Substitutions in a minibinder against a Mycobacterium EthD domain protein

The target is an EthD domain protein from Mycobacterium.

Target sequence: MVKLVFCCRRRAELTTEEFQGYWRNSHADLVRSVRAAIPTMTRYVQNHTVFGPLTDGVRESRGAGEPYDGVAEIWVDFDATAEDPEAMAAAMQRLLEDELTFVDMPRSSVFIAEEHVIF

Starting binder sequence: SDEVIGLMDQLIFLVIIAFPKKEDSRFDEMRKEIEKIKDEDDREYYLEKLDKLRALAARKAKNGEDKITLRDVWNALNQ

Co-folded model of the target and the binder:
């Protein structure tokens, strides 16, 4: 199973609340609105970082660095075909343009992952 | 290098978009742009990738297929 993992850090001008609110509401609405044009995207999950003592604890016990503000997981069906590939490309461009308005992209990380279920 | 920013995505979408439309000229245009890359290693790398994607499109056309999937691209590029 292949997925796209997008580890986000918020733009400096945004508070955590502004970033997470926009991401969960406005950006998620956009994702839903273009979903039909992107048949390779079969599932979309947002993991919103819970800032506070639990995150601090697990981070500090491992000597880990600054947490991301959130992690998106997008399951990719590599065998799906688009009836309109240009519309798919345009929809993906709209998503990127929206992401640039609230994500600090140079401080974020995006990669393709192969999912291995351990249990 | 800065010369190749976004180029892999351009190649992937090129084959997915151009193949169903039979727009071979898009591959020729992309080849010309890649040939302008100054870094020799980058130029050779992306010419190789373009050639693999053109071969994929040729195989699909020969088999009477009309679409290319991300699976096809993955298999062609990660050989």
């Amino acid at each position: 199973m292949v997925k796209l993992v997008f580890c986000c850090r918020r733009r400096a001008e945004l508070t955590t609340e502004e970033f997470q609110g926009y991401w969960r509401n406005s950006h998620a609405d956009l994702v839903r609105s273009v979903r039909a044009a992107i048949p390779t995207m079969t599932r979309y999950v947002q993991n919103h970082t819970v800032f506070g003592p639990l995150t601090d604890g697990v981070r500090e016990s491992r000597g880990a660095g600054e947490p991301y503000d959130g992690v998106a997981e997008i399951w990719v069906d590599f065998d799906a075909t688009a009836e309109d590939p240009e519309a798919m490309a345009a929809a993906m461009q709209r998503l990127l343009e929206d992401e640039l308005t609230f994500v600090d992209m140079p401080r974020s990380s995006v990669f393709i992952a192969e999912e291995h279920v351990i249990f | 290098s800065d010369e190749v920013i976004g180029l892999m995505d351009q190649l992937i979408f090129l084959v997915i978009i151009a193949f169903p439309k039979k727009e071979d000229s898009r591959f020729d245009e992309m080849r010309k742009e890649i040939e302008k890359i100054k870094d020799e290693d980058d130029r050779e790398y992306y010419l190789e990738k373009l050639d693999k994607l053109r071969a994929l499109a040729a195989r699909k056309a020969k088999n009477g297929e009309d679409k290319i999937t991300l699976r096809d691209v993955w298999n062609a590029l990660n050989q």

All structures and effects on binding here are a prediction model's estimates, presumably reasonable but never measured.

The first mutant combines P20K and W74M, and it outperforms the starting design in silico. Binder P20, in helix 1, has no consistent contact with the target, whereas K20 hydrogen bonds to the backbone of target E83 and lies against target P85. In helix 4, M74 rests on target F78 as W74 does. The lysine's reach and hydrogen-bonding tip offer a plausible reason for the gain, though neither substitution is tested alone. Both are kept in the baseline, the best design so far, on which each new mutant is built.

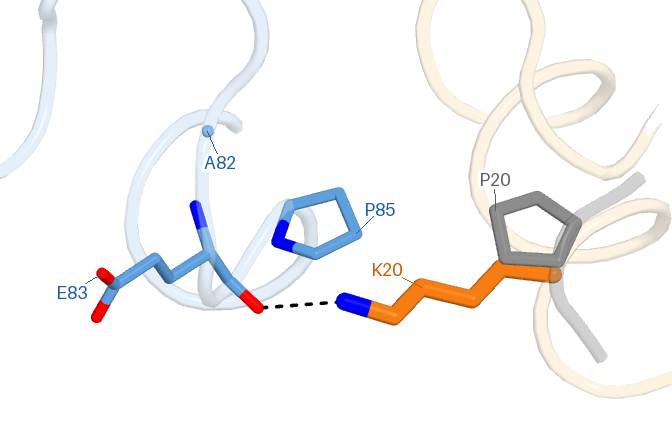
Binder P20K beside target A82, E83 and P85, with the old side chain in gray, the new one in orange and target residues in blue. Only one of the repeated predictions is pictured each time, with dashes for its possible hydrogen bonds; the description keeps to bonds found in a majority of the models.

With I17V and R26V, the binder is far less likely to bind, by the model. In the baseline, I17 in helix 1 sits against target P85 and E86, and R26 in helix 2 forms a salt bridge with that same glutamate. The mutant cannot be placed reliably on the target. Valine shortens one side chain and removes the charge of the other, so either loss could be responsible. The baseline is unchanged.

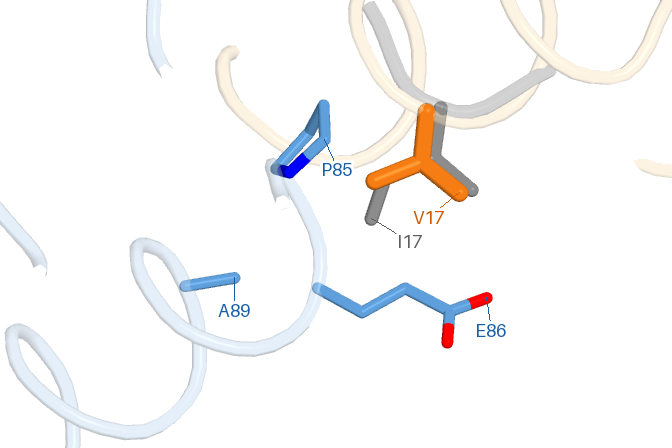
Binder I17V with target P85, E86 and A89.

L70W, in helix 4, underperforms the baseline in silico. Binder L70 touches target T40 and F78 and makes a main-chain hydrogen bond with F78. Tryptophan preserves the interactions with F78 but trades target T40 for M88, which suggests that the large ring fits less well in the space leucine occupies. Leucine stays.

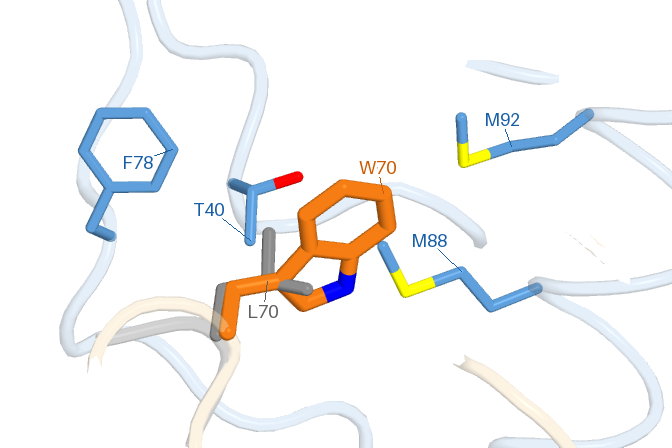
Binder L70W with target T40, F78, M88 and M92.

V4T together with K21Y makes binding more likely, by the model. Binder position 4, in a loop, has no lasting contact with the target as either residue. In helix 1, K21 lies against target E86 and forms a salt bridge with it, while Y21 only grazes target E83 and P85. Exchanging a salt bridge for such light contact does not readily explain the gain. Both substitutions enter the baseline.

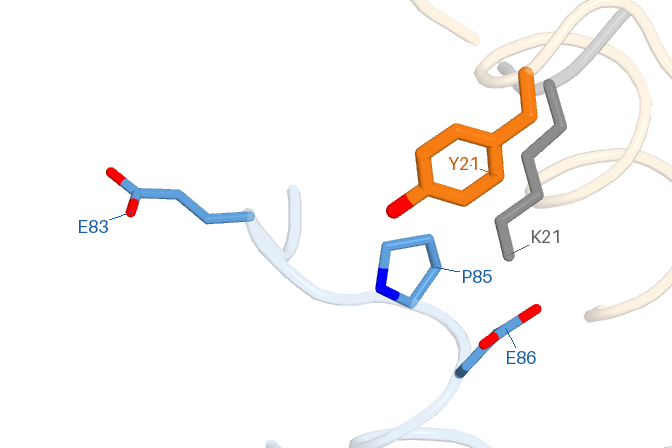
Binder K21Y near target E83, P85 and E86.

The R71K mutant underperforms in silico by a wide margin. Binder R71, in helix 4, lies along target F78 and D79, with a main-chain hydrogen bond to the former and a salt bridge to the latter. With lysine, the model finds no convincing arrangement of the complex. Since the charge is the same, the reach and flat, hydrogen-bonding guanidinium group of arginine probably matter. R71 is retained.

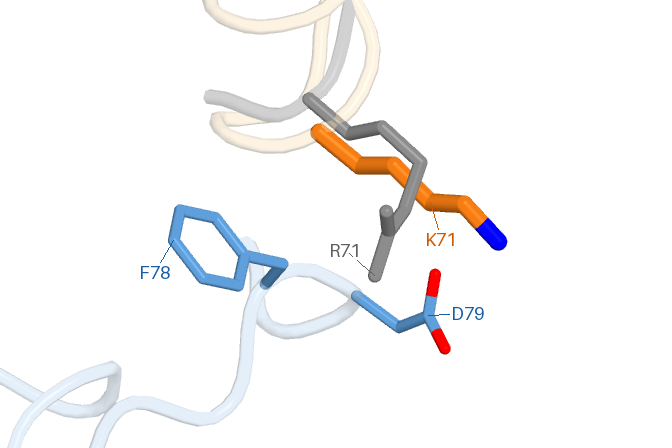
Binder R71K with target F78 and D79.

D9Q, in helix 1, leaves the design about as likely to bind as the baseline, by the model. Binder D9 makes no regular contact, whereas Q9 leans on target M92 and hydrogen bonds to its backbone. Elsewhere, binder M74 loses touch with target F78, so the gain and loss may cancel. The substitution is not carried forward.

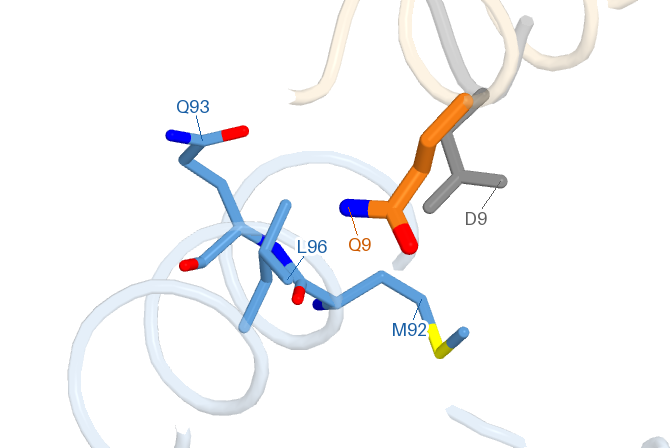
Binder D9Q beside target M92, Q93 and L96.

Pairing I17Y with L70Y gives a mutant that badly underperforms in silico. Binder I17 normally meets target P85 and E86, and binder L70 meets target T40 and F78, but the mutant has no dependable predicted placement. Bulky rings with polar hydroxyls may fit poorly where aliphatic side chains sit, although the share of each is unknown. Neither is kept.

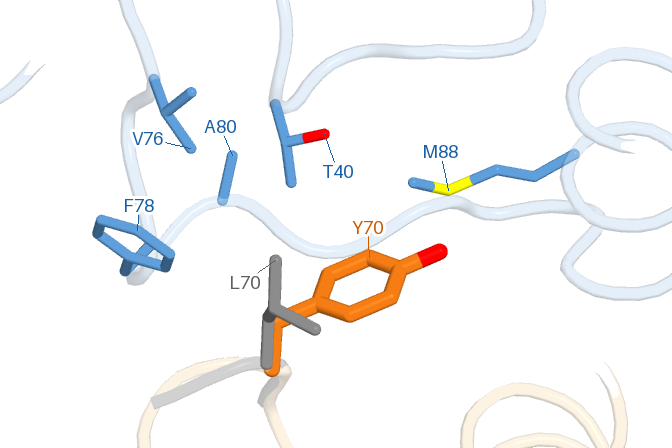
Binder L70Y, superimposed on the earlier design's pose, with target T40, V76, F78, A80 and M88.

A mutant carrying I17N and T69S is much less likely to bind, by the model. The baseline sets I17 against target P85 and E86, and loop residue T69 against target D79. No clear binding mode emerges for the mutant. Asparagine brings a polar amide to the target's nonpolar proline ring, and serine lacks threonine's methyl group, so both could erode packing. The baseline stands.

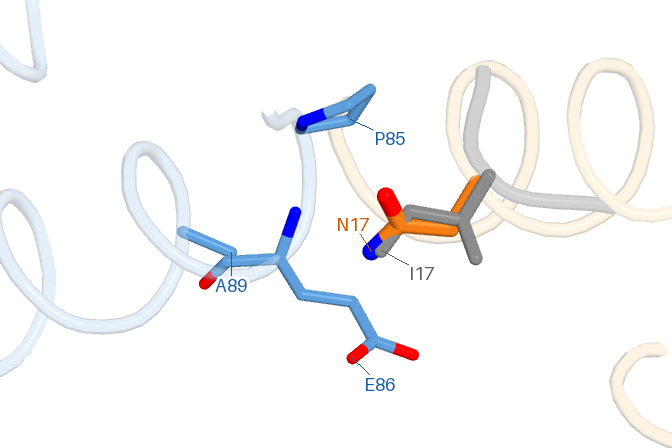
Binder I17N with target P85, E86 and A89.

F13V plus R71E also underperforms heavily in silico. Binder F13, in helix 1, covers target M88, A89 and M92, while binder R71 engages target F78 and D79. The model cannot settle on a position for the mutant. Valine offers less hydrophobic surface, and glutamate would put a negative charge beside target D79. Given the R71K result, the charge reversal might suffice by itself. Both are discarded.

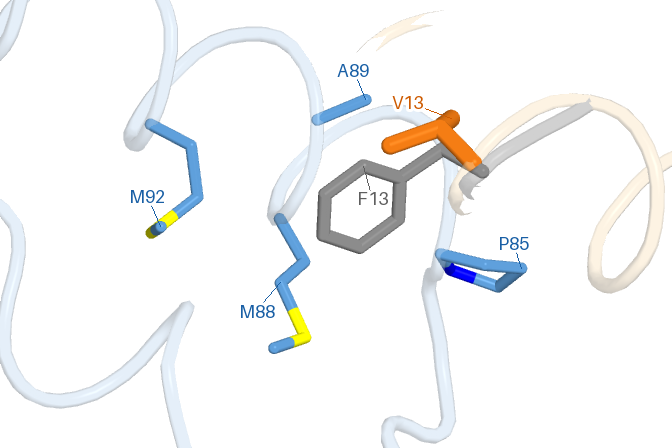
Binder F13V, overlaid on the earlier design's pose, with target P85, M88, A89 and M92.

Combining F13P and K20S makes binding far less likely, by the model. With no trustworthy predicted complex, there are no new contacts to compare. Proline removes the ring that covers target M88, A89 and M92 and may distort helix 1. Serine is probably too short to reach target E83 and P85 as K20 does. Neither substitution is adopted.

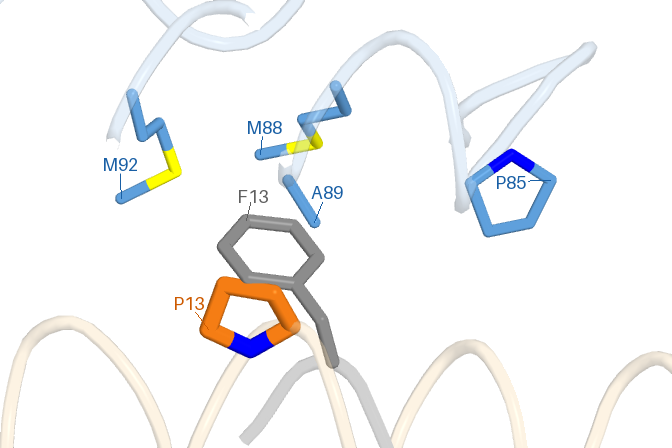
Binder F13P with target P85, M88, A89 and M92.

The mutant with F13V and L70W greatly underperforms the baseline in silico. Binder V13 still meets target A89 and M92 but no longer reaches M88. Binder W70 keeps target F78, gives up T40 and picks up M88 and M92, and binder D9 also comes against target M92. The new contacts apparently do not make up for those lost. The drop is larger than for L70W on an earlier baseline, which suggests that F13V adds a cost. The pair is dropped.

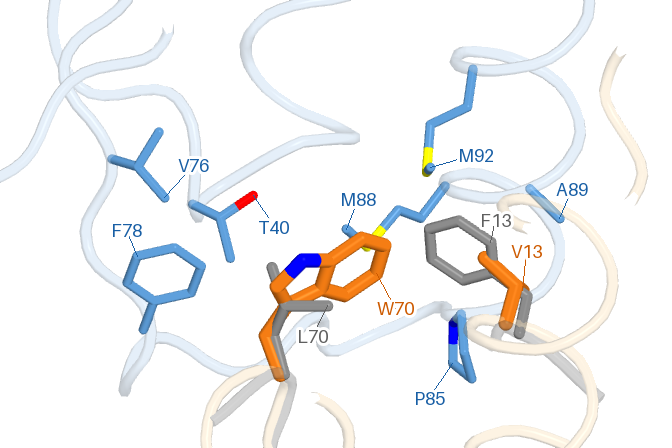
Binder L70W and F13V with target T40, V76, F78, P85, M88, A89 and M92.

R26K is less likely to bind than the baseline, by the model. Binder R26 forms a salt bridge with target E86, whereas K26 holds no stable contact. As at binder position 71, positive charge alone seems insufficient, perhaps because lysine falls short of the carboxylate. Arginine remains.

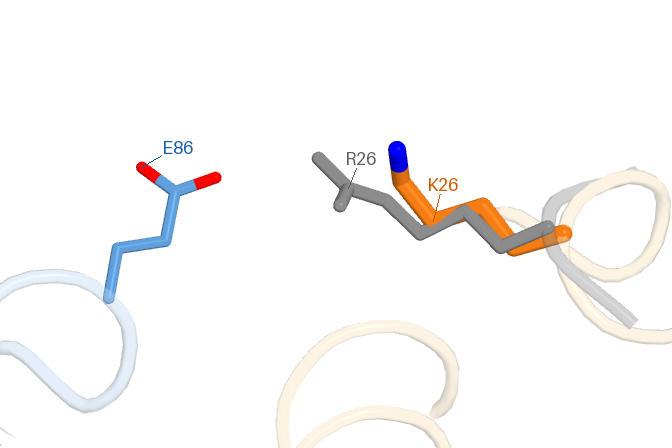
Binder R26K with target E86.

With I5F and F13M, the design underperforms in silico. Binder I5, in a loop, brushes target L96 and L100, and F5 loses even that. In this mutant M13 meets only target A89, where F13 also reaches M88 and M92. Reduced hydrophobic contact could explain the result, but this pair alone cannot show which substitution causes it. The baseline does not change.

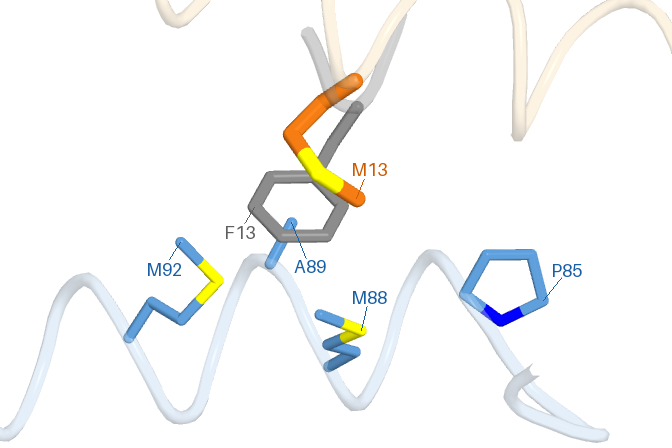
Binder F13M with target P85, M88, A89 and M92.

L70N leaves the binder far less likely to bind, by the model. Leucine sits against target T40 and F78, and with asparagine the predicted placement becomes uncertain. The side chains are similar in size, so the likely problem is a polar amide where the target's phenyl ring favors a hydrophobic partner. L70 is kept.

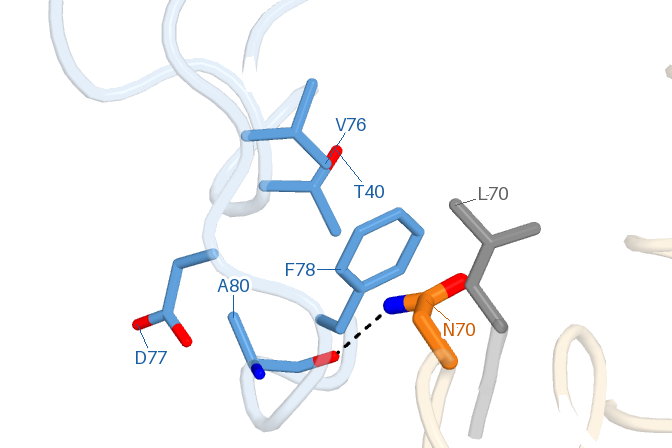
Binder L70N with target T40, V76, D77, F78 and A80.

F13M on its own outperforms the baseline in silico by a large margin. Binder M13 keeps phenylalanine's contacts with target M88, A89 and M92 and extends to P85, while binder D9 now rests on target M92. Flexible methionine may follow this nonpolar surface better than a rigid ring. The earlier F13M mutant differs only by I5F, which points to I5F as the harmful change in that pair. F13M joins the baseline.

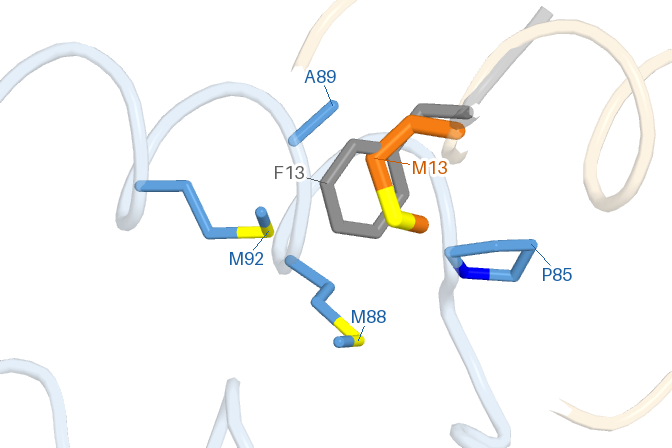
Binder F13M beside target P85, M88, A89 and M92.

D9Q with I68A strongly underperforms this baseline in silico. Binder Q9 keeps the contact D9 has with target M92 and adds a hydrogen bond to its backbone. Binder position 68, in a loop, has no persistent target contact before or after. Elsewhere, binder K20 loses its hydrogen bond to target E83, and binder E23 is no longer near the like-charged target E86. D9Q alone is neutral on an earlier baseline, so I68A may be the cause, perhaps by loosening the binder's own packing, but D9Q could also behave differently beside M13. Neither is kept.

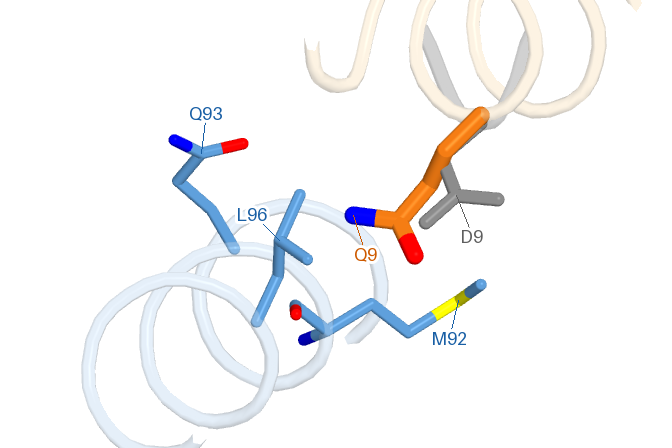
Binder D9Q with target M92, Q93 and L96.

The best design overall carries V4T, F13M, P20K, K21Y and W74M. By the model, it is far more likely to bind than the starting design, and its interface is predicted with confidence.

Final binder sequence: SDETIGLMDQLIMLVIIAFKYKEDSRFDEMRKEIEKIKDEDDREYYLEKLDKLRALAARKAKNGEDKITLRDVMNALNQ

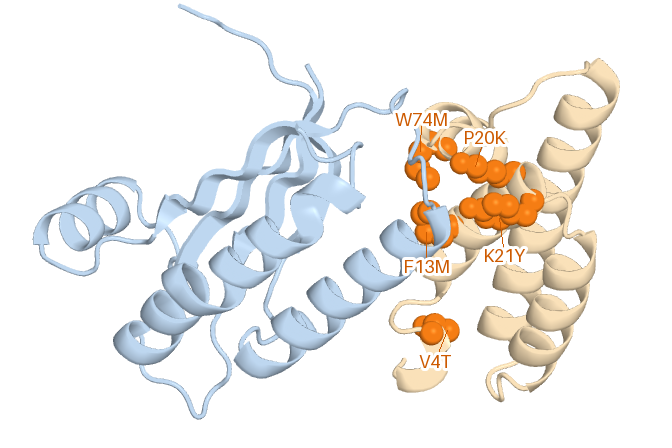
The whole final complex, with the target in pale blue, the binder in pale orange and side chains that differ from the start as orange spheres.

The predictions favor a binder whose helix 1 lays nonpolar side chains along the target helix bearing P85, M88, A89 and M92. Methionine is the best residue tried at binder position 13, supported by I16 and I17 on target P85. Binder K20 reaches the backbone of target E83, and binder Y21 ends up against target P85, though each arrives with a second substitution and cannot be credited alone. At the target loop containing F78 and D79, the predictions favor a medium-sized aliphatic leucine at binder position 70, main-chain hydrogen bonds from positions 70 and 71 to target F78, and a hydrophobic residue such as M74 alongside. Arginine is preferred to lysine at binder positions 71 and 26, opposite target D79 and E86 respectively.

The predictions argue against a polar or bulky aromatic residue at binder position 70, against replacing either arginine, and against phenylalanine at position 5 alongside M13. Valine or proline at 13, replacements of I17, and K20S, I68A and T69S are also suspect, although they are seen only in double mutants.